# Side-chain replacements in a nanobody against a Sel1 repeat protein

The target is a Sel1 repeat protein from Eubacterium cellulosolvens: MQARLNFFDQLKSQGVKVEVPKSEKFDLIDKAARGDVEAAFLLAEGYAKGTRDCEKSPEKARKWAGYAAKRGNEDAQRLLLSLGKGKSHRGR

The starting binder is a nanobody (VHH): QVQLVETGGGLVQPGGSLRLSCTASGFDFDLQFLTWYRQAPGKQRELVAVISPEGEITNYTDSVRGRFTISRDNTKNMVYLQMNSLKPEDTAVYYCNVQLSDSWGQGTQVTVSS

Predicted complex (target, then binder):
Amino acid sequence: MQARLNFFDQLKSQGVKVEVPKSEKFDLIDKAARGDVEAAFLLAEGYAKGTRDCEKSPEKARKWAGYAAKRGNEDAQRLLLSLGKGKSHRGR
Amino acid sequence: QVQLVETGGGLVQPGGSLRLSCTASGFDFDLQFLTWYRQAPGKQRELVAVISPEGEITNYTDSVRGRFTISRDNTKNMVYLQMNSLKPEDTAVYYCNVQLSDSWGQGTQVTVSS
């Protein structure tokens, strides 16, 4: 049996009421957290540009783009290079 | 490889409070939904609380809503469960989890007994 339930389906099946803000940001977070690599890229782009209900945050953009890039998303690889121009590498 | 370590359990009287902590290592902690589950003797593991990567969204099973608070500190790779107004029915081993993974720690025992 494959694990097909997302967080919200699993919560509902256990009787938990989920009151989730309706936003593109949250939908992408949920999909990305469940392994949707394209959603992780779109979330990263949203943070990079301040779009898709995301606040503009290069740091969060790098984090999500790195996640997607490790999983082969080419758009995320390009985005990560763009965010890294200036060679700002903080070892955290 | 995900490693999960739960701490903070103990014996407490009804009405008391405990704060559970969980550390997770092995990948990008701050990009993940984090959850708390619990398992009472003879019962299946049940979801208690969930928190989104940036903490924007939290949610709880009905039996703990208003009494338990999930929180996270992404700078320390920690997730917490503050448990107030504890009841005997809260007695269980508590586990944290990352993105509903199949990786589990040993859990931390919470016992609420007068």
């Amino acid at each position: 049996m494959q694990a097909r339930l997302n967080f919200f389906d699993q919560l509902k099946s256990q009787g938990v009421k989920v009151e989730v803000p309706k936003s593109e940001k949250f939908d992408l977070i949920d999909k990305a957290a469940r392994g949707d690599v394209e959603a992780a890229f779109l979330l990263a782009e949203g943070y990079a540009k301040g779009t898709r209900d995301c606040e503009k945050s290069p740091e969060k953009a790098r984090k999500w783009a790195g996640y997607a890039a490790k999983r082969g998303n080419e758009d995320a690889q390009r985005l990560l290079l763009s965010l890294g121009k200036g060679k700002s590498h903080r070892g955290r | 490889q995900v490693q999960l370590v739960e701490t903070g359990g103990g014996l407490v009287q009804p009405g008391g409070s405990l704060r559970l902590s969980c550390t997770a290592s092995g990948f990008d902690f701050d990009l993940q939904f984090l959850t708390w589950y619990r398992q009472a003797p003879g019962k299946q593991r049940e979801l208690v609380a969930v928190i989104s990567p940036e903490g924007e969204i939290t949610n709880y099973t009905d039996s703990v809503r208003g009494r338990f608070t999930i929180s996270r500190d992404n700078t320390k790779n920690m997730v917490y469960l503050q448990m107030n107004s504890l009841k005997p029915e809260d007695t269980a081993v508590y586990y944290c989890n990352v993105q509903l993974s199949d990786s589990w720690g040993q859990g931390t025992q919470v016992t609420v007994s007068s």

The site is largely helical. The binder's CDR1 spans the target's Phe7, the stretch from Phe26 to Ala33, and a patch formed by Lys63, Trp64 and Tyr67. CDR2 meets the target's Lys25, Lys60 and the loop around Pro21, while CDR3 reaches its Phe7 and Ala33. Residues are numbered sequentially along each chain, not by an antibody scheme.

All structures and binding changes here are computed predictions, not observations. Each variant is built on the working design, the best so far, and compared with it.

1. Q32E replaces a CDR1 glutamine that has no lasting contact with the target. The variant is predicted to bind less avidly than the working design. No reliable pose emerges, so contacts cannot explain the loss, though the added negative charge may be unwelcome.

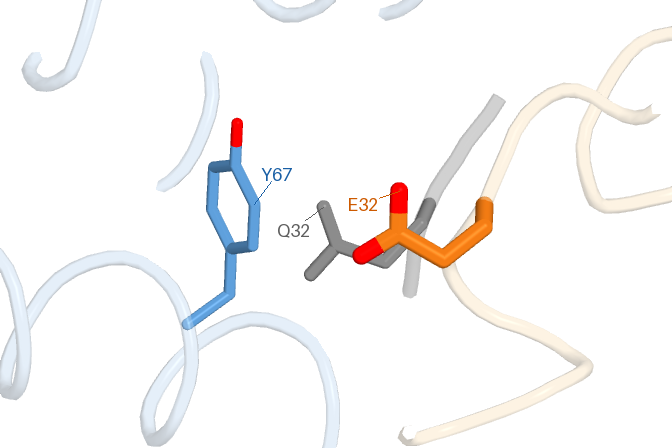
Q32E near the target's Tyr67, with the old side chain in gray, the new one in orange and target residues in blue. In every panel, a dashed line is a polar contact in that particular model; the discussion ignores those that don't recur across predictions.

2. F33L replaces the CDR1 ring that rests against the target's Phe7, Phe26, Ile29, Asp30 and Ala33. The binder bearing it is predicted to engage the target less tightly, and its placement becomes uncertain. Leucine is probably too small to span this broad, mostly nonpolar surface.

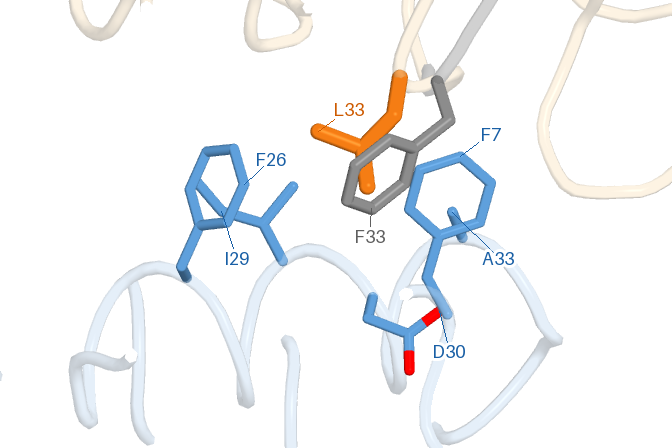
F33L with the target's Phe7, Phe26, Ile29, Asp30 and Ala33.

3. F33Y+Q99G alters the same ring and a CDR3 glutamine lying against the target's Ala33. Here's the predicted takeaway: binding holds steady. Tyr33 reaches the target's Phe8 but leaves Phe26 and Asp30, and Gly99 only grazes Phe7. Tyrosine seems to fit, although the two effects could cancel.

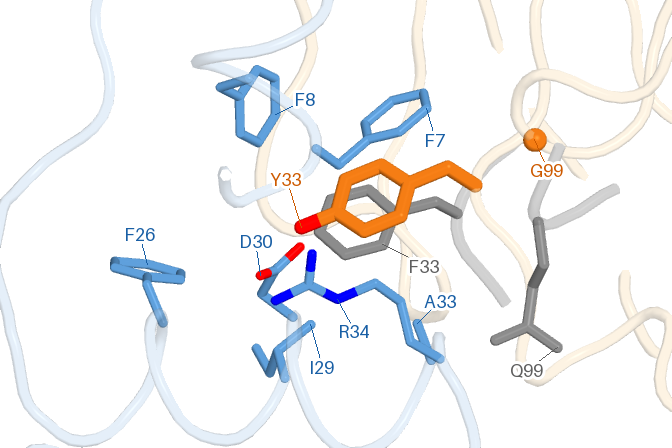
F33Y+Q99G with the target's Phe7, Phe8, Phe26, Ile29, Asp30 and Ala33.

4. F33D+Q99L again changes the binder's Phe33 and Gln99, which both touch the target's Ala33. Modelling places it below the working design, without a dependable pose. A carboxylate among nonpolar groups and near the target's Asp30 is a plausible cause, but Leu99 may contribute.

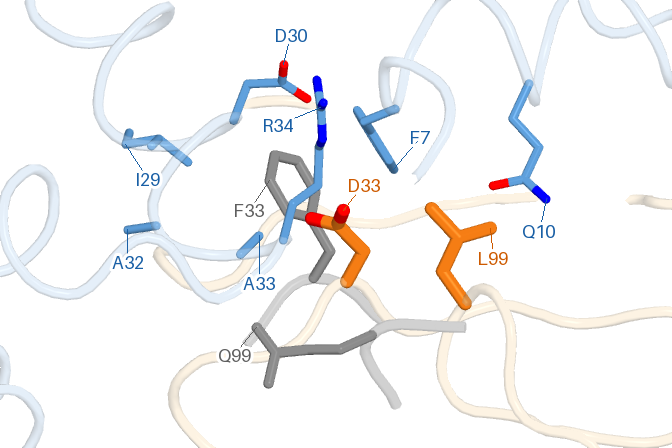
F33D+Q99L with the target's Phe7, Ile29, Asp30 and Ala33.

5. F33Y+E54R+E56L changes the ring over the target's Phe7 and two CDR2 glutamates, which form salt bridges with its Lys60 and Lys25, respectively. The combination shifts predicted binding unfavorably, and the model finds no convincing pose. Since tyrosine is tolerated in variant 3, suspicion falls on removing acids that face lysines.

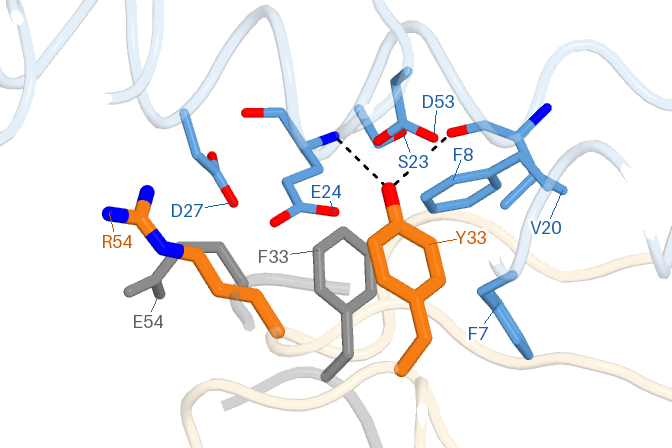
F33Y+E54R with the target's Phe7, Phe8, Val20, Glu24 and Asp27.

6. I57V shortens a CDR2 side chain that touches the target's Val20, Pro21 and Phe26. This variant is expected to bind about as well as the working design. Val57 loses Val20 but keeps the other two, suggesting that the extra methyl group matters little. The starting sequence remains the working design.

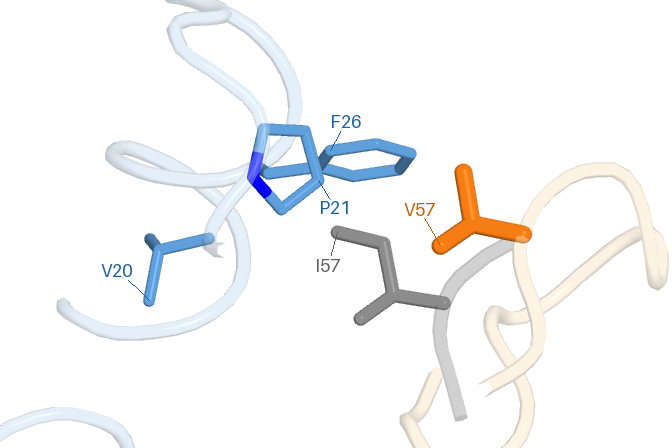
I57V with the target's Val20, Pro21 and Phe26.

7. L31F replaces the CDR1 leucine set against the target's Lys63, Trp64 and Tyr67. The resulting binder is expected to engage the target more tightly. Phe31 keeps the same partners, and its flat ring probably fits the aromatic pair and the lysine's hydrocarbon stem better. Although the binder's Phe33 loses touch with the target's Phe26 and Asp30, L31F is carried forward.

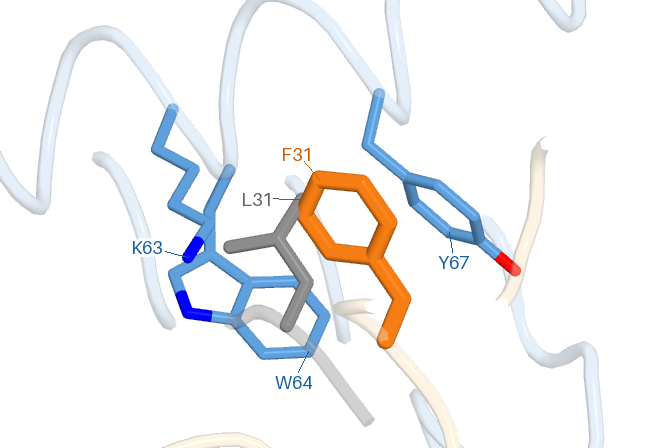
L31F with the target's Lys63, Trp64 and Tyr67.

8. L100K puts a charge in place of a CDR3 leucine that now contacts the target's Phe7 and Gln10. The computed takeaway is that binding is about the same. Lys100 merely brushes Gln10, so the leucine's packing appears dispensable.

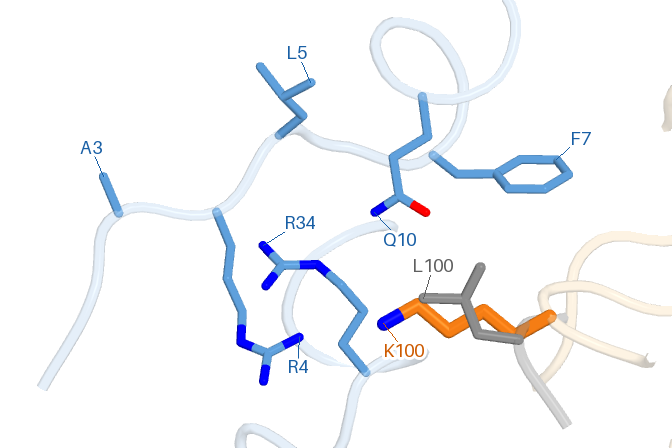
L100K with the target's Arg4, Phe7, Gln10 and Arg34.

9. L100I swaps that leucine, beside the target's Phe7 and Gln10, for its isomer. The prediction places it level with the working design. Ile100 makes only glancing contact with the target's Ala33, again suggesting a peripheral position. Neither replacement at 100 is kept.

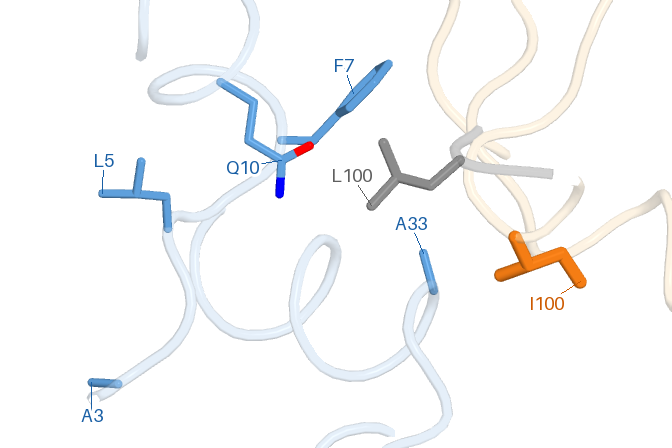
L100I with the target's Phe7, Gln10 and Ala33.

10. F33L+P53F changes the binder's Phe33, now against the target's Phe7, Phe8, Ile29 and Ala33, and the CDR2 proline touching its Ile29 and Trp64. The pair moves modelled binding in an unfavorable direction. Phe53 adds contacts with the target's Ala32 and Ala33, but Leu33 gives up Phe8 and Ile29. That fits variant 2, although losing proline's rigidity could also cost something.

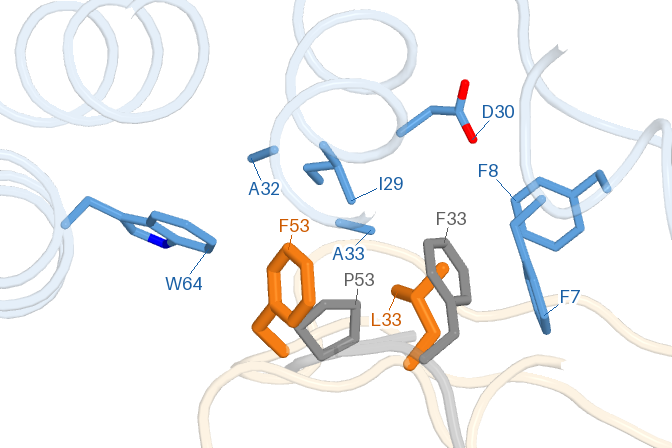
F33L+P53F with the target's Phe7, Phe8, Ile29, Ala32, Ala33 and Trp64.

11. F27W+F31I+E54Q alters the binder's Phe27, which skims the target's Arg71, and Phe31, which sits on the Trp64 patch. It also neutralizes Glu54, which pairs with the target's Lys60 and Lys63 and hydrogen-bonds to Trp64. The variant is predicted to bind less avidly. Trp27 finds no stable partner, Ile31 loses Lys63, and Gln54 keeps only packing against that lysine. Lost ring contact and lost charge pairing are both plausible causes.

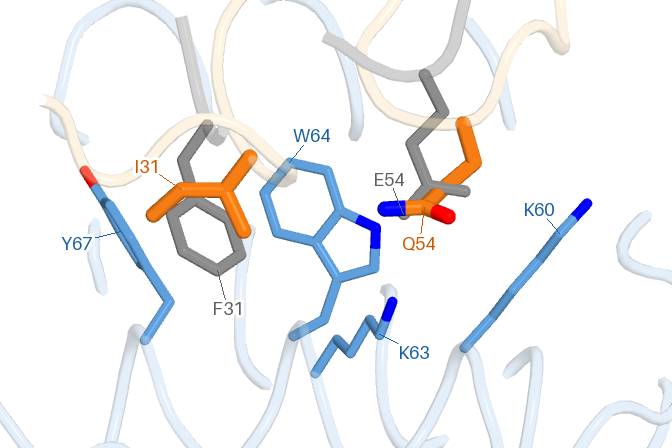
F31I+E54Q with the target's Lys60, Lys63, Trp64 and Tyr67.

12. F33Y+S52D adds a hydroxyl to the ring over the target's Phe7, Phe8, Ile29 and Ala33, and replaces a CDR2 serine with no consistent contact. This binder is predicted to engage the target more tightly. Tyr33 hydrogen-bonds to the target's Asp30, while Asp52 just reaches Ile29. The new bond may help offset the salt bridge lost between the binder's own Asp30 and the target's Lys63, but neither replacement is isolated. Both join the working design.

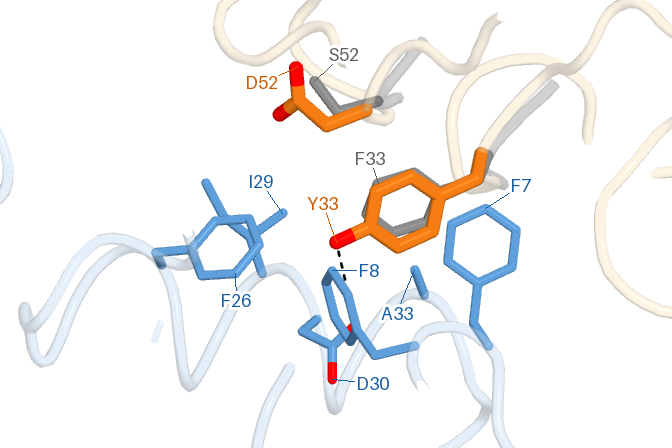
F33Y+S52D with the target's Phe7, Phe8, Phe26, Ile29, Asp30 and Ala33.

13. D28W+P53L+L100N replaces the binder's Asp28, salt-bridged to the target's Arg71; Pro53, touching its Ile29, Ala33, Lys63 and Trp64; and Leu100, grazing its Gln10. The takeaway from the model is that binding deteriorates sharply. The pose shifts, with Trp28 occupying the target's Ala32, Ala33, Trp64 and Tyr67, while Leu53 and Asn100 hardly touch anything. The bulky indole may displace the loops, since Phe31 also loses the target's Tyr67 and Glu54 ends up near the target's like-charged Glu55.

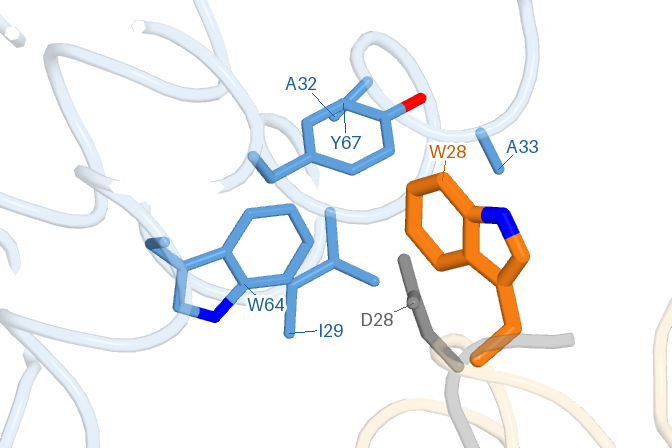
D28W with the target's Ile29, Ala32, Ala33, Trp64 and Tyr67, the old binder laid onto the new pose.

14. Q32K+V50I+I57V changes the binder's Gln32, which brushes the target's Ala33; Val50, against its Phe7 and Leu11; and Ile57, against its Pro21 and Phe26. Modelling places the variant above the working design. Lys32 lightly touches the target's Ala33 and Tyr67, Ile50 trades Leu11 for Phe8, and Val57 keeps its partners. Elsewhere, the binder's Asp28 gains the target's Tyr67, and Glu54 hydrogen-bonds to its Tyr47. I57V is neutral in variant 6, so the other two are likelier contributors. All three are kept.

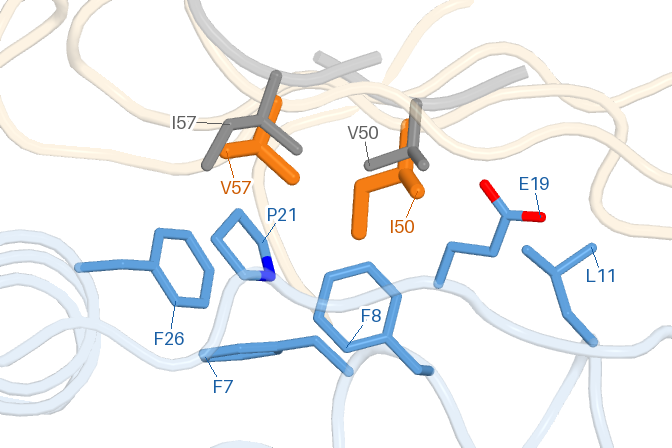
V50I+I57V with the target's Phe7, Phe8, Leu11, Pro21 and Phe26.

15. F31W enlarges the ring facing the target's Lys63, Trp64 and Tyr67. In the working design, it shifts predicted binding unfavorably. Trp31 retains those partners and hydrogen-bonds to the Lys63 backbone, but the binder's Asp28 and Glu54 lose packing against Tyr67 and Trp64, respectively. The larger ring may crowd its neighbors.

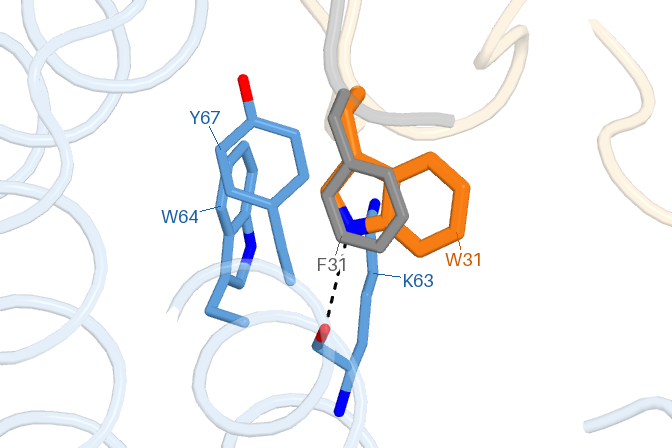
F31W with the target's Lys63, Trp64 and Tyr67.

16. Y33F+L34M+V57I removes the hydroxyl bonded to the target's Asp30, replaces a leucine with no persistent target contact, and lengthens the valine against its Pro21 and Phe26. The variant is expected to bind less avidly. Phe33 packs more widely, reaching the target's Phe26 and Ile29, but cannot make the hydrogen bond. Met34 stays off the interface and Ile57 keeps the same partners. The hydroxyl probably matters, though Met34 could act indirectly.

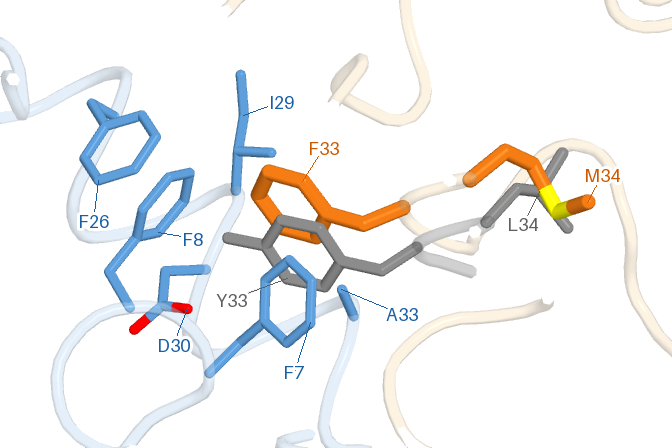
Y33F+L34M with the target's Phe7, Phe8, Phe26, Ile29, Asp30 and Ala33.

17. K32Q+Q99P replaces the binder's Lys32, lightly touching the target's Ala33 and Tyr67, and Gln99, which contacts its Phe7 and hydrogen-bonds to the Ala33 backbone. This binder is expected to engage the target much less tightly. Gln32 has no firm contact, and Pro99 keeps Phe7 but loses the bond. Glycine at 99 is tolerated in variant 3, so proline's backbone constraint or the loss of Lys32 may matter more than that bond.

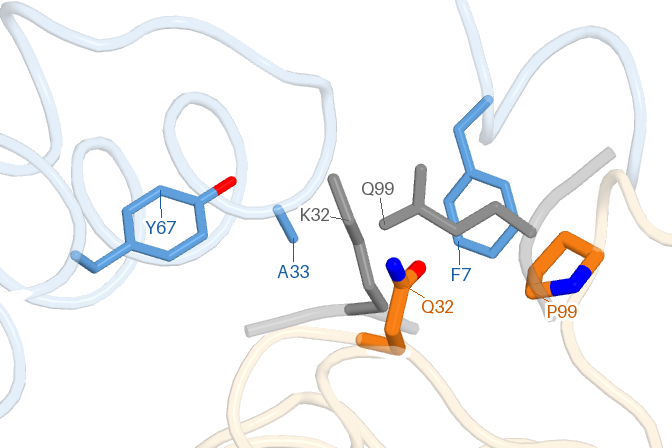
K32Q+Q99P with the target's Phe7, Ala33 and Tyr67.

18. F31Y+Y33T+D52S changes the binder's Phe31 on the Trp64 patch; Tyr33 on the target's Phe7, Phe8, Asp30 and Ala33; and Asp52, now against its Phe26. The predicted takeaway is a steep decline in binding. Tyr31 keeps its partners, but Thr33 retains only Phe7, and Ser52 just skims the target's Ile29. Losing the ring at 33 is the likeliest cause, though it is not isolated here.

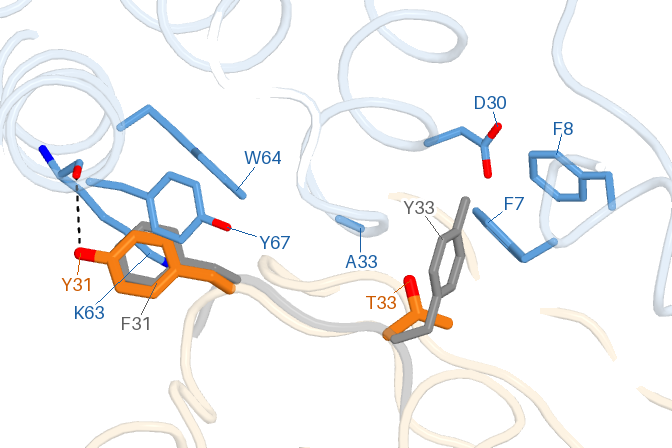
F31Y+Y33T with the target's Phe7, Phe8, Asp30, Ala33, Lys63, Trp64 and Tyr67.

19. Y33K exchanges the ring contacting the target's Phe7, Phe8, Asp30 and Ala33 for a flexible, positive side chain. The computation places it below the working design. Lys33 forms a salt bridge with that Asp30 and still touches Phe7, but loses Phe8 and Ala33. Charge pairing apparently cannot make up for aromatic packing here.

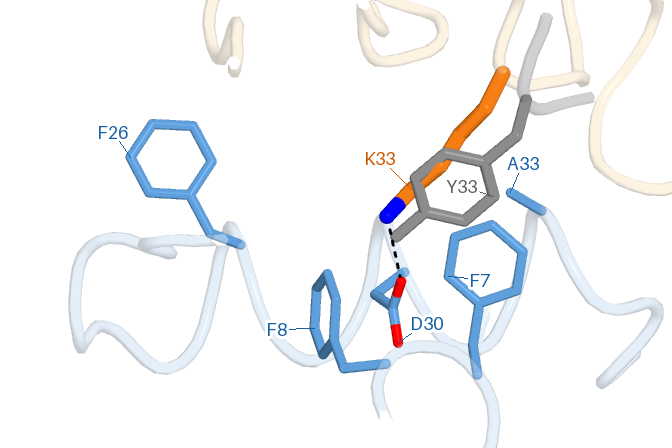
Y33K with the target's Phe7, Phe8, Phe26, Asp30 and Ala33.

The best design overall is variant 14, carrying L31F+Q32K+F33Y+V50I+S52D+I57V. It is predicted to bind far better than the start, with a confidently modelled interface.

Its sequence is: QVQLVETGGGLVQPGGSLRLSCTASGFDFDFKYLTWYRQAPGKQRELVAIIDPEGEVTNYTDSVRGRFTISRDNTKNMVYLQMNSLKPEDTAVYYCNVQLSDSWGQGTQVTVSS

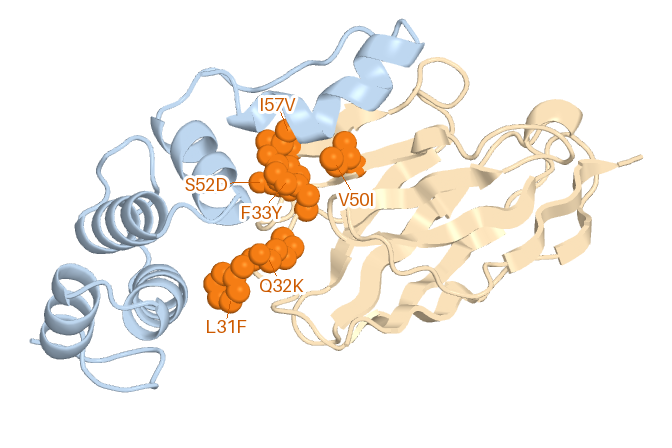
The final complex, with the target in pale blue, the binder in pale orange and side chains that differ from the start as orange spheres.

For this target, the predictions favor two aromatic anchors in the binder's CDR1. Position 31 prefers phenylalanine to leucine or tryptophan against the target's Lys63, Trp64 and Tyr67. Position 33 appears best served by tyrosine, which covers the target's Phe7, Phe8 and Ala33 while hydrogen-bonding to Asp30.

Around these anchors, the favored binder keeps acids at 28, 54 and 56, facing the target's Arg71, Lys63, Lys25 and Lys60. It has branched nonpolar side chains at 50, against the target's Phe7 and Phe8, and at 57, against Pro21 and Phe26. The binder's Lys32, Asp52 and Pro53 are supported only by combined replacements, while position 100 accepts leucine, isoleucine or lysine.

The predictions argue against nonaromatic residues at 33, glutamate at 32 and tryptophan at 31. More tentatively, they discourage removing the acids that face the target's basic residues, adding bulk at 28 or 53, and placing proline at 99.